Engineer: The target is the Type VII secretion system (Wss) protein ESAT-6 from Chloroflexota.

Target sequence: MATTDEKFRALLQDLQELSNYLHGRGDKTRALSQQFAANAQRDASNREFDLNQSRMLDYQHHIWHEIGNKVDQLIKLYEKNN

Starting antibody Fv: VH: QVQLVQSGAEVKKPGSSVKVSCKASGGSISSHPVSWVRQAPGQGLEWMGWILGDLDYTNYAQKFQGRVIITADESSNTAYMELNSLKSEDTAVYYCAKSSDSLLSLDPFLWELIFDIWGQGTMVTVSS VL: DIVLTQTPLSLPVSLGDQASISCRSSQSLEDDNGNTYLHWYLQKPGQSPKLLIYKVSNRFSGVPDRFSGSGSGTDFTLKISRVEAEDLGVYFCSQTYNITSLTFGAGTKLELK

This is the structural model for those sequences.
Amino acid sequence: MATTDEKFRALLQDLQELSNYLHGRGDKTRALSQQFAANAQRDASNREFDLNQSRMLDYQHHIWHEIGNKVDQLIKLYEKNN
Amino acid sequence: QVQLVQSGAEVKKPGSSVKVSCKASGGSISSHPVSWVRQAPGQGLEWMGWILGDLDYTNYAQKFQGRVIITADESSNTAYMELNSLKSEDTAVYYCAKSSDSLLSLDPFLWELIFDIWGQGTMVTVSS
Amino acid sequence: DIVLTQTPLSLPVSLGDQASISCRSSQSLEDDNGNTYLHWYLQKPGQSPKLLIYKVSNRFSGVPDRFSGSGSGTDFTLKISRVEAEDLGVYFCSQTYNITSLTFGAGTKLELK
Repeated sequence: MATTDEKFRALLQDLQELSNYLHGRGDKTRALSQQFAANAQRDASNREFDLNQSRMLDYQHHIWHEIGNKVDQLIKLYEKNN
Repeated sequence: QVQLVQSGAEVKKPGSSVKVSCKASGGSISSHPVSWVRQAPGQGLEWMGWILGDLDYTNYAQKFQGRVIITADESSNTAYMELNSLKSEDTAVYYCAKSSDSLLSLDPFLWELIFDIWGQGTMVTVSS
Repeated sequence: DIVLTQTPLSLPVSLGDQASISCRSSQSLEDDNGNTYLHWYLQKPGQSPKLLIYKVSNRFSGVPDRFSGSGSGTDFTLKISRVEAEDLGVYFCSQTYNITSLTFGAGTKLELK
């Protein structure tokens, strides 16, 4: 049966995994944004759509990293207190 | 090696829908794009769309926009293609396809839509 | 959509012949970095397509060196130096230059005379 300290450390591990997921999703979102920016240069007939996708994805990648950063701050805070 | 195994053949009536599954083994279905490509009897290859499952992000060929829904379920490691409002001209073999890890390592910042892994194909026949 | 035009549509050969298949794109497939997004597939009777060559000239793993690809811009060629029975089937070129509209050529059937 896990102690309170063991459960707390498992929670910190889960938060680290969540942070890795959030930042990883941010990185992939940015990569897709860059591919749409490049695609806009390749096909002028679809340029407006591609640029809109690129801008939306760029905004979304910042959100993923901002949430990940808040999780990182919580991990740092609670690791310090233990 | 990643393998893609598709659901079995289907016979459908005009106006109905079909949902074909594509299960991956030996690798993730969600980490890189999965495309759906169809081939009518005696005809060439026609790309329908791709999904990047990790972002739940889809692109559909304009011809199929509004009729096709491509999804991915990470927990079952399975991609799906649903085609609605079937017509006789939708009779075809439907393939799922993706790039392997060995091919993807060539450019980690550009998602390669080069298909070295193909499912076995699913025959969908639309007849009254 | 980027149109890929293959010629010929049918290519009758004898075993041991050299074969040459052309693919022409309605626009350049080369990006600013010099990458060119033209690929070749072989579909044998009753099978799924198989990748032969990616990005114009790169042979995929396990593809014999009798297969070679060349070209640039809009004009591309697949060559088979000595046709073997296992090479028979339909050859498709494909472009992934436009990630929102992937297209294939109509195919070239390599068949015995």

Analyst: All structures and binding changes here are computed from modelled interfaces, not measured.

Engineer: Numbering each chain sequentially, with H: for heavy, L: for light and no prefix for the target, what happens with Y to F at position H:57 and N to Y at H:59?

Analyst: The pair gives a predicted gain and becomes the current lead. In CDR-H2, H:F57 still lies against L32, F36 and L57 but cannot hydrogen-bond to Q53. Where H:N59 only grazed the target, H:Y59 packs against F49 and hydrogen-bonds to N46. That longer reach may explain the gain, though neither swap appears alone.

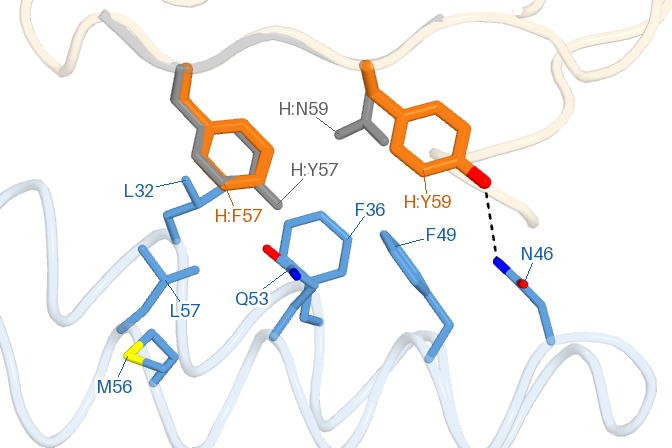
The swaps to H:F57 and H:Y59 near F36, F49 and Q53, with old side chains gray, new ones orange and target residues blue. Each close-up shows one of several predicted models, with close polar atoms joined by dashes; the text follows the consensus of the predictions, so the two can differ.

Engineer: What about Y to R at H:59 with T to Y at L:100?

Analyst: That mutant is a large predicted loss. H:R59 gives up N46 and F49. In CDR-L3, L:Y100 trades threonine's hydrogen bond to N39 for one to D50 and spreads toward F49. The binder shifts, and H:W50 leaves F36. Either the lost ring or the added bulk could be responsible.

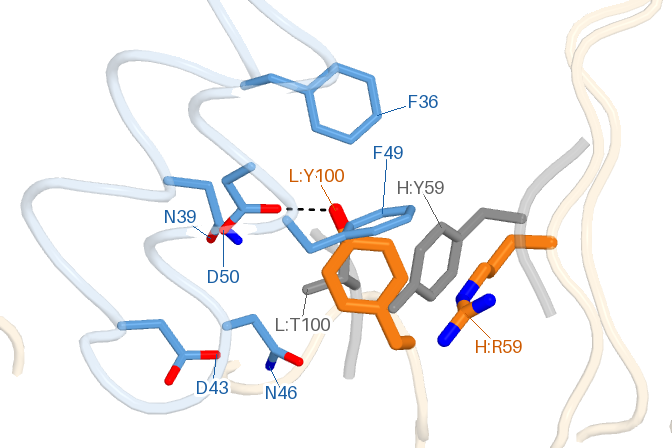
The swaps to L:Y100 and H:R59, with F36, N46, F49 and D50.

Engineer: And D to W at H:54 alone?

Analyst: It is computed to be unfavorable. Aspartate forms a salt bridge with K28, whereas tryptophan rests against G24, R25 and K28 and makes a backbone hydrogen bond with R25. Although H:E112 picks up a bridge to K28, a negative charge at H:54 seems to suit this basic patch better than a large ring.

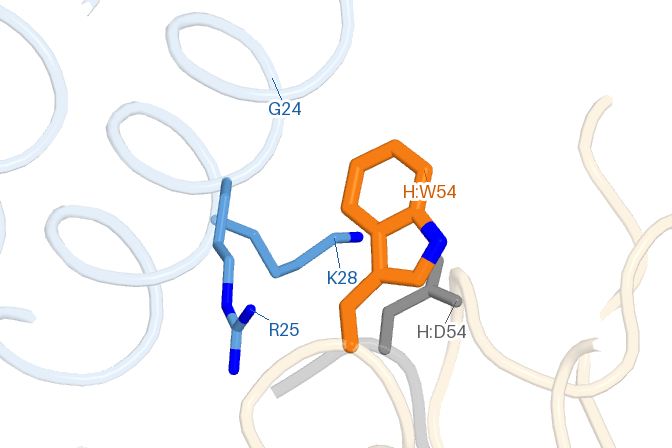
The swap to H:W54 beside G24, R25 and K28.

Engineer: Suppose we make F to Y at H:57 and P to D at H:108.

Analyst: The result is a predicted gain, and both swaps enter the current lead. The restored tyrosine keeps the hydrophobic packing and recovers the hydrogen bond to Q53. In CDR-H3, proline brushed A31 and aspartate only brushes Q35. The hydroxyl is the visible explanation, but removing proline could also help the loop.

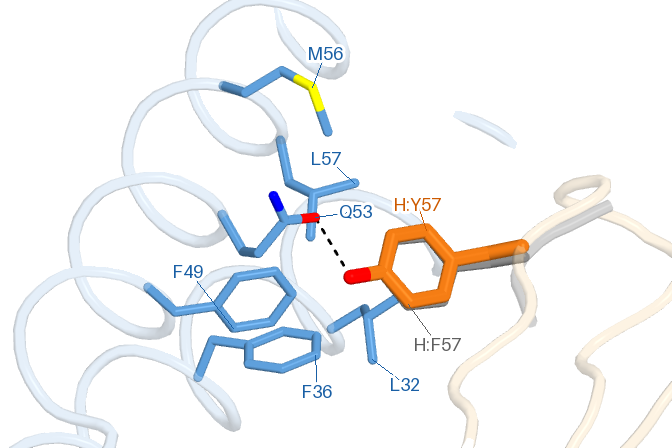
The swap to H:Y57 among L32, F36, Q53 and L57.

Engineer: How does L to Y at H:55 fare with Y to W at L:97?

Analyst: The predicted loss is large. H:L55 had nestled among R25, K28, T29 and L32, while L:Y97 held R42 through packing and a backbone hydrogen bond. The mutant cannot be placed reliably on the target, so crowding by either larger side chain is only a guess.

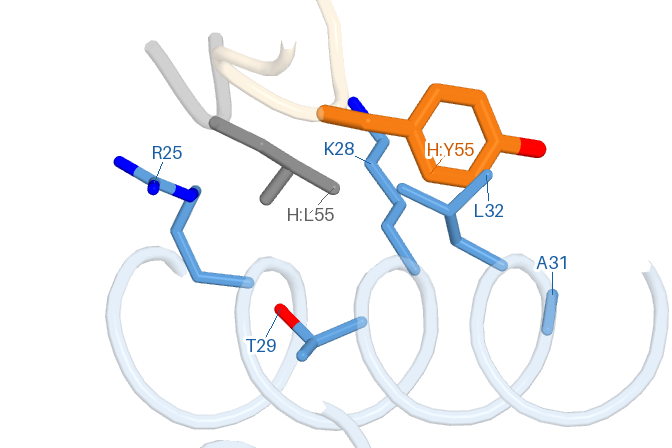
The swap to H:Y55, with R25, K28, T29 and L32.

Engineer: What does E to L at L:30 do?

Analyst: Predicted binding is essentially unchanged, and the lead stays. Neither side chain at this CDR-L1 position makes a lasting target contact, which probably explains why the charge is dispensable.

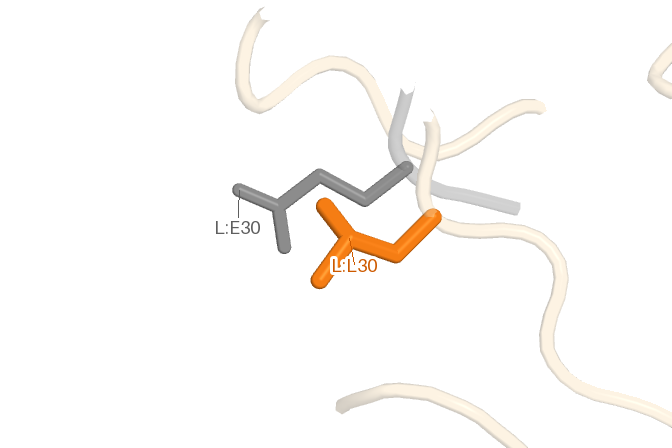
The swap to L:L30, with no target residue close enough to draw.

Engineer: Take Y to H at L:37 together with T to L at L:100.

Analyst: This is computed to be strongly unfavorable. L:H37 packs against R42, which tyrosine only skimmed. L:L100 touches F36, N46 and F49 but loses threonine's hydrogen bonds to N39 and N46. H:W50 again leaves F36, and L:Q27 releases the R42 backbone. I suspect a small polar residue fits L:100 better, though the histidine may contribute.

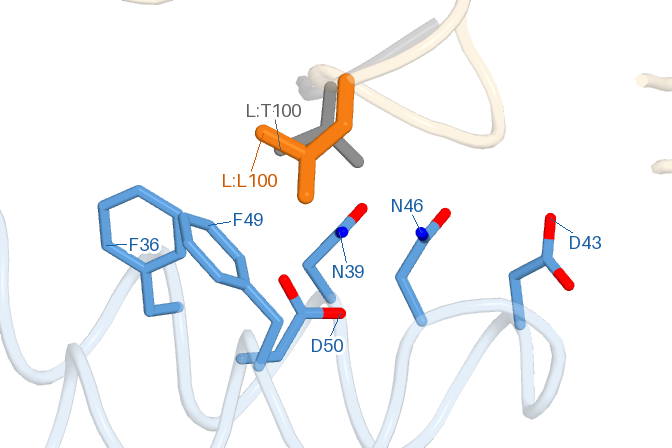
The swap to L:L100, with F36, N39, N46 and F49.

Engineer: And L to K at H:110?

Analyst: It is computed to be about neutral and is not kept. Leucine leans on Q35, while lysine finds no stable partner, so that contact appears to be worth little.

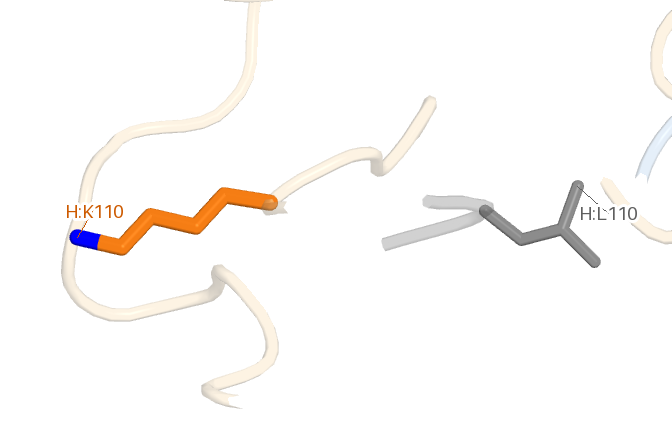
The swap to H:K110, with the old binder overlaid on the new pose and no target residue close enough to draw.

Engineer: What comes of W to F at H:50 plus L to W at H:55?

Analyst: A large predicted loss, with no dependable binding arrangement to inspect. The originals covered F36 and the helix from R25 to L32, respectively. Both mutants with an aromatic at H:55 behave this way, hinting at limited room, but each carries another swap.

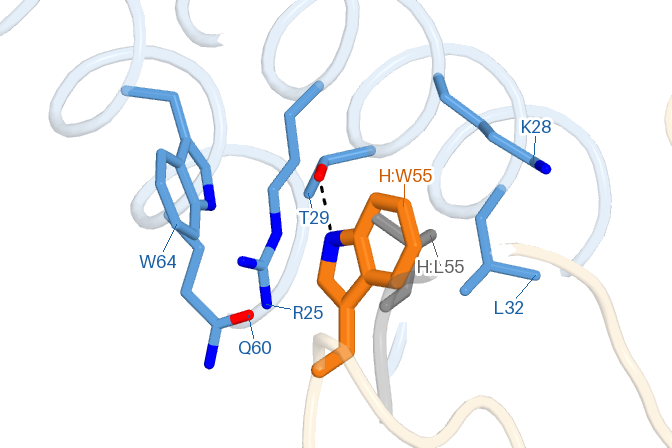
The swap to H:W55, with R25, K28, T29 and L32.

Engineer: How about L to M at H:55 and Y to H at H:57?

Analyst: Together they are computed to be highly unfavorable. Methionine keeps R25, T29 and L32 but drops K28. Histidine keeps L57 and hydrogen-bonds to Q60, abandoning L32, F36 and Q53. H:Y59 takes up F36 and Q53, apparently without compensating. The smaller, more polar ring may cover this hydrophobic patch poorly, though the swaps cannot be separated.

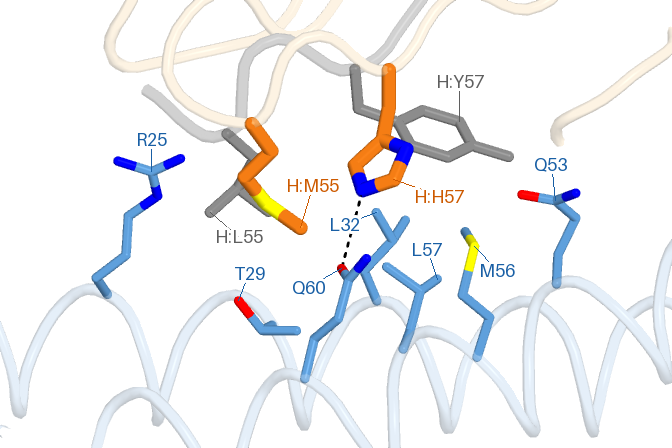
The swaps to H:H57 and H:M55, with R25, L32, L57 and Q60.

Engineer: What if the only swap is T to E at L:100?

Analyst: That alone brings a large predicted loss. Glutamate keeps the hydrogen bond to N39, loses the one to N46 and puts its negative charge near D50. H:W50 and L:Q27 also lose their contacts. Repulsion probably matters, but tyrosine and leucine also dislodge H:W50 in their mutants, so size may be a shared problem.

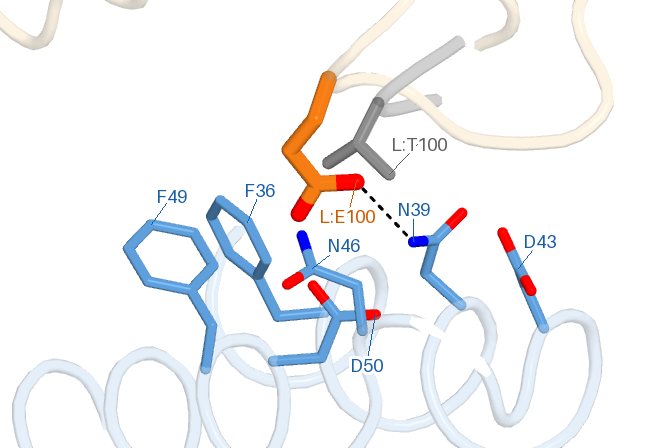
The swap to L:E100 near N39, N46 and D50.

Engineer: Next door in that loop, what about N to L at L:98?

Analyst: There is no appreciable predicted change, so asparagine stays. Its hydrogen bonds to N39 and D43 give way to leucine packing on R42 and D43, and L:T100 loses its bond to N46. The new packing may offset the lost polar contacts.

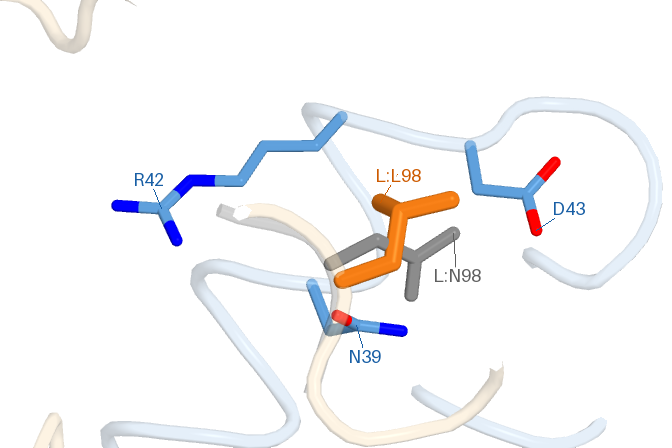
The swap to L:L98 beside N39, R42 and D43.

Engineer: And D to G at both H:54 and L:32?

Analyst: This mutant shows a predicted loss. H:G54 forfeits the K28 salt bridge and hardly reaches R25, while L:G32 gives up only a glancing touch on Q41. Given the earlier tryptophan result, the missing bridge is the likelier cause.

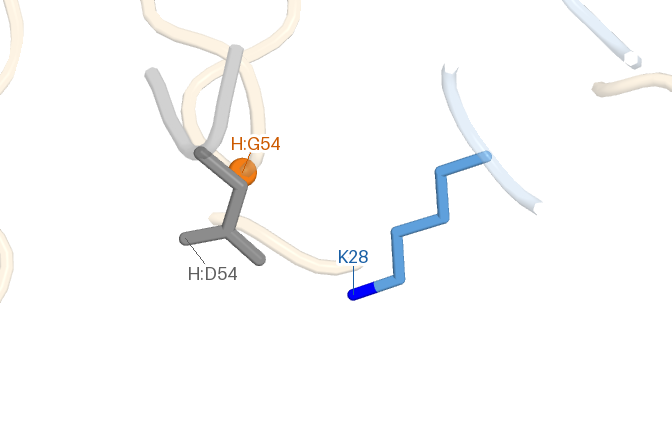
The swap to H:G54 near K28.

Engineer: Does D to G at H:108 change anything?

Analyst: It is computed to make little difference, and aspartate stays. Only the faint contact with Q35 disappears. The earlier gain therefore probably owes little to this carboxylate, although losing proline may still have mattered.

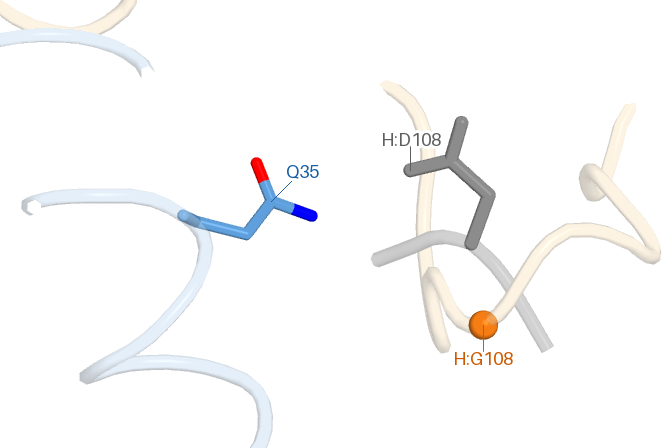
The swap to H:G108 near Q35.

Engineer: What is the effect of Y to N at L:97?

Analyst: The swap is computed to be unfavorable. Asparagine retains both the backbone hydrogen bond and packing with R42, but L:D31 loses its salt bridge to R42 and L:T100 its bond to N46. The tyrosine ring may help organize the surrounding contacts.

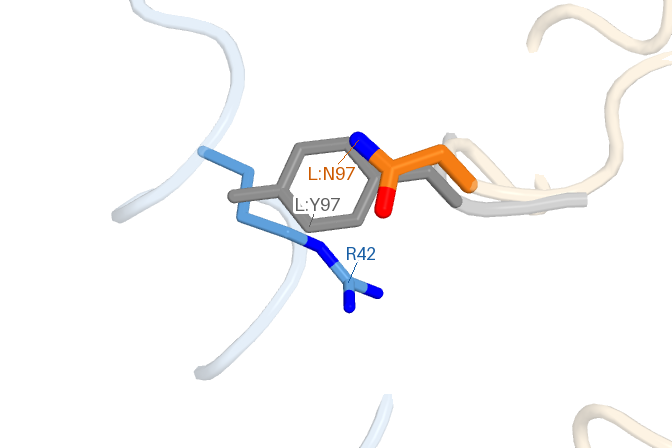
The swap to L:N97 beside R42.

Engineer: And W to S at H:111?

Analyst: It yields a predicted gain and becomes the current lead. Tryptophan packed on L32 and Q35 in the starting design, but by now has no persistent contact, and neither does serine. H:L110 gains packing on R42, while L:D31 loses its bridge there. Less bulk might let CDR-H3 settle, but the contacts do not clearly explain the result.

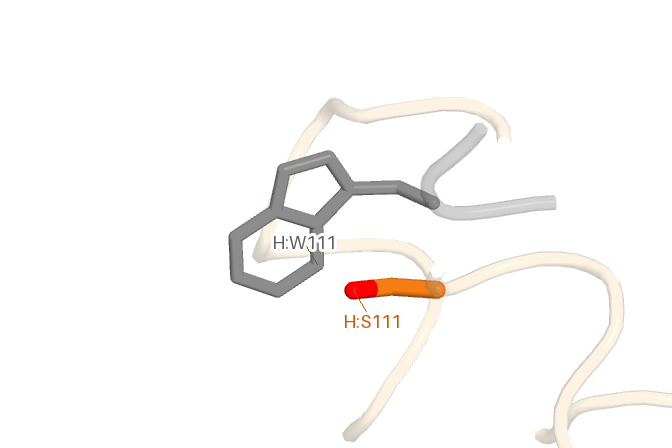
The swap to H:S111, with no target residue close enough to draw.

Engineer: What happens with D to E at H:56 and Y to F at H:59?

Analyst: The model gives a large predicted loss. H:E56 loses aspartate's salt bridge to R25. H:F59 leaves F49 and only grazes the target's own Y59 and I63. The binder shifts, and L:T100 loses N46. Carboxylate reach, the tyrosine hydroxyl or both may set the geometry.

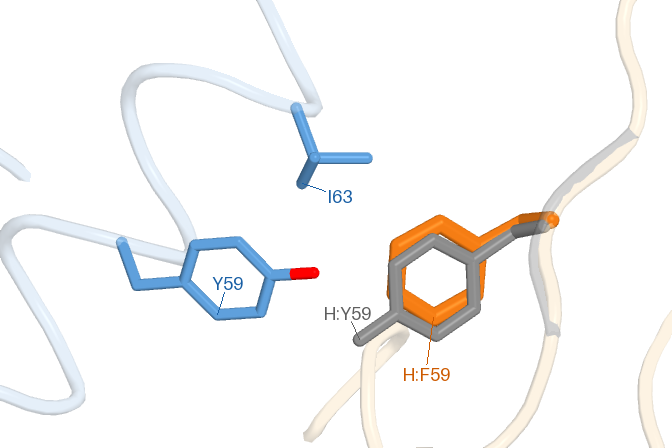
The swap to H:F59 near target Y59 and I63, with the old binder overlaid on the new pose.

Engineer: Which design comes out best overall?

Analyst: The one carrying N to Y at H:59, P to D at H:108 and W to S at H:111, with H:Y57 restored. It has a confidently modelled interface and a large predicted gain over the start.

Final sequence: VH: QVQLVQSGAEVKKPGSSVKVSCKASGGSISSHPVSWVRQAPGQGLEWMGWILGDLDYTYYAQKFQGRVIITADESSNTAYMELNSLKSEDTAVYYCAKSSDSLLSLDDFLSELIFDIWGQGTMVTVSS VL: DIVLTQTPLSLPVSLGDQASISCRSSQSLEDDNGNTYLHWYLQKPGQSPKLLIYKVSNRFSGVPDRFSGSGSGTDFTLKISRVEAEDLGVYFCSQTYNITSLTFGAGTKLELK

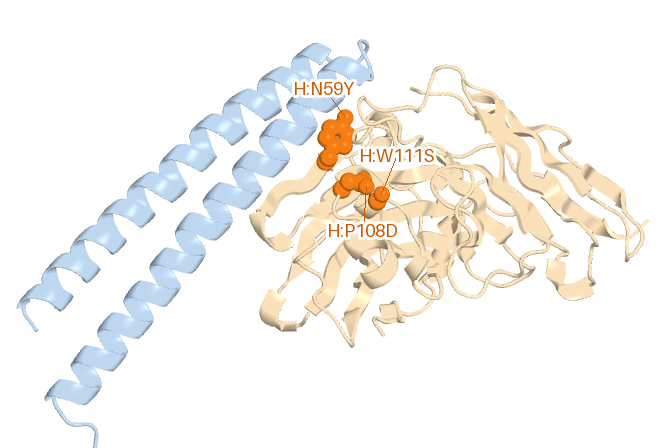
The final complex, with the target pale blue, the binder pale orange and side chains that differ from the start as orange spheres.

Engineer: So what does this target want from a binder?

Analyst: The predictions favor an interface carried by CDR-H2 and CDR-L3. Aspartates at H:54 and H:56 meet K28 and R25, with leucine at H:55 between them. H:W50, H:Y57 and H:Y59 cover the hydrophobic surface of L32, F36, F49 and L57, with the H:Y57 hydroxyl reaching Q53 and H:F109 adding packing on L32 and Q35. On the light chain, they favor tyrosine at L:97 against R42, L:I99 against F36, and a small, polar threonine at L:100 for N39 and N46.

Serine is preferred to tryptophan at H:111, while L:30, L:98, H:108 and H:110 tolerate the neutral swaps seen here. The predictions argue against removing the H:54 charge, shrinking L:97, or placing a bulky or acidic residue at L:100. Paired swaps also suggest, less firmly, avoiding aromatics at H:55 and keeping H:D56 and both CDR-H2 tyrosines intact.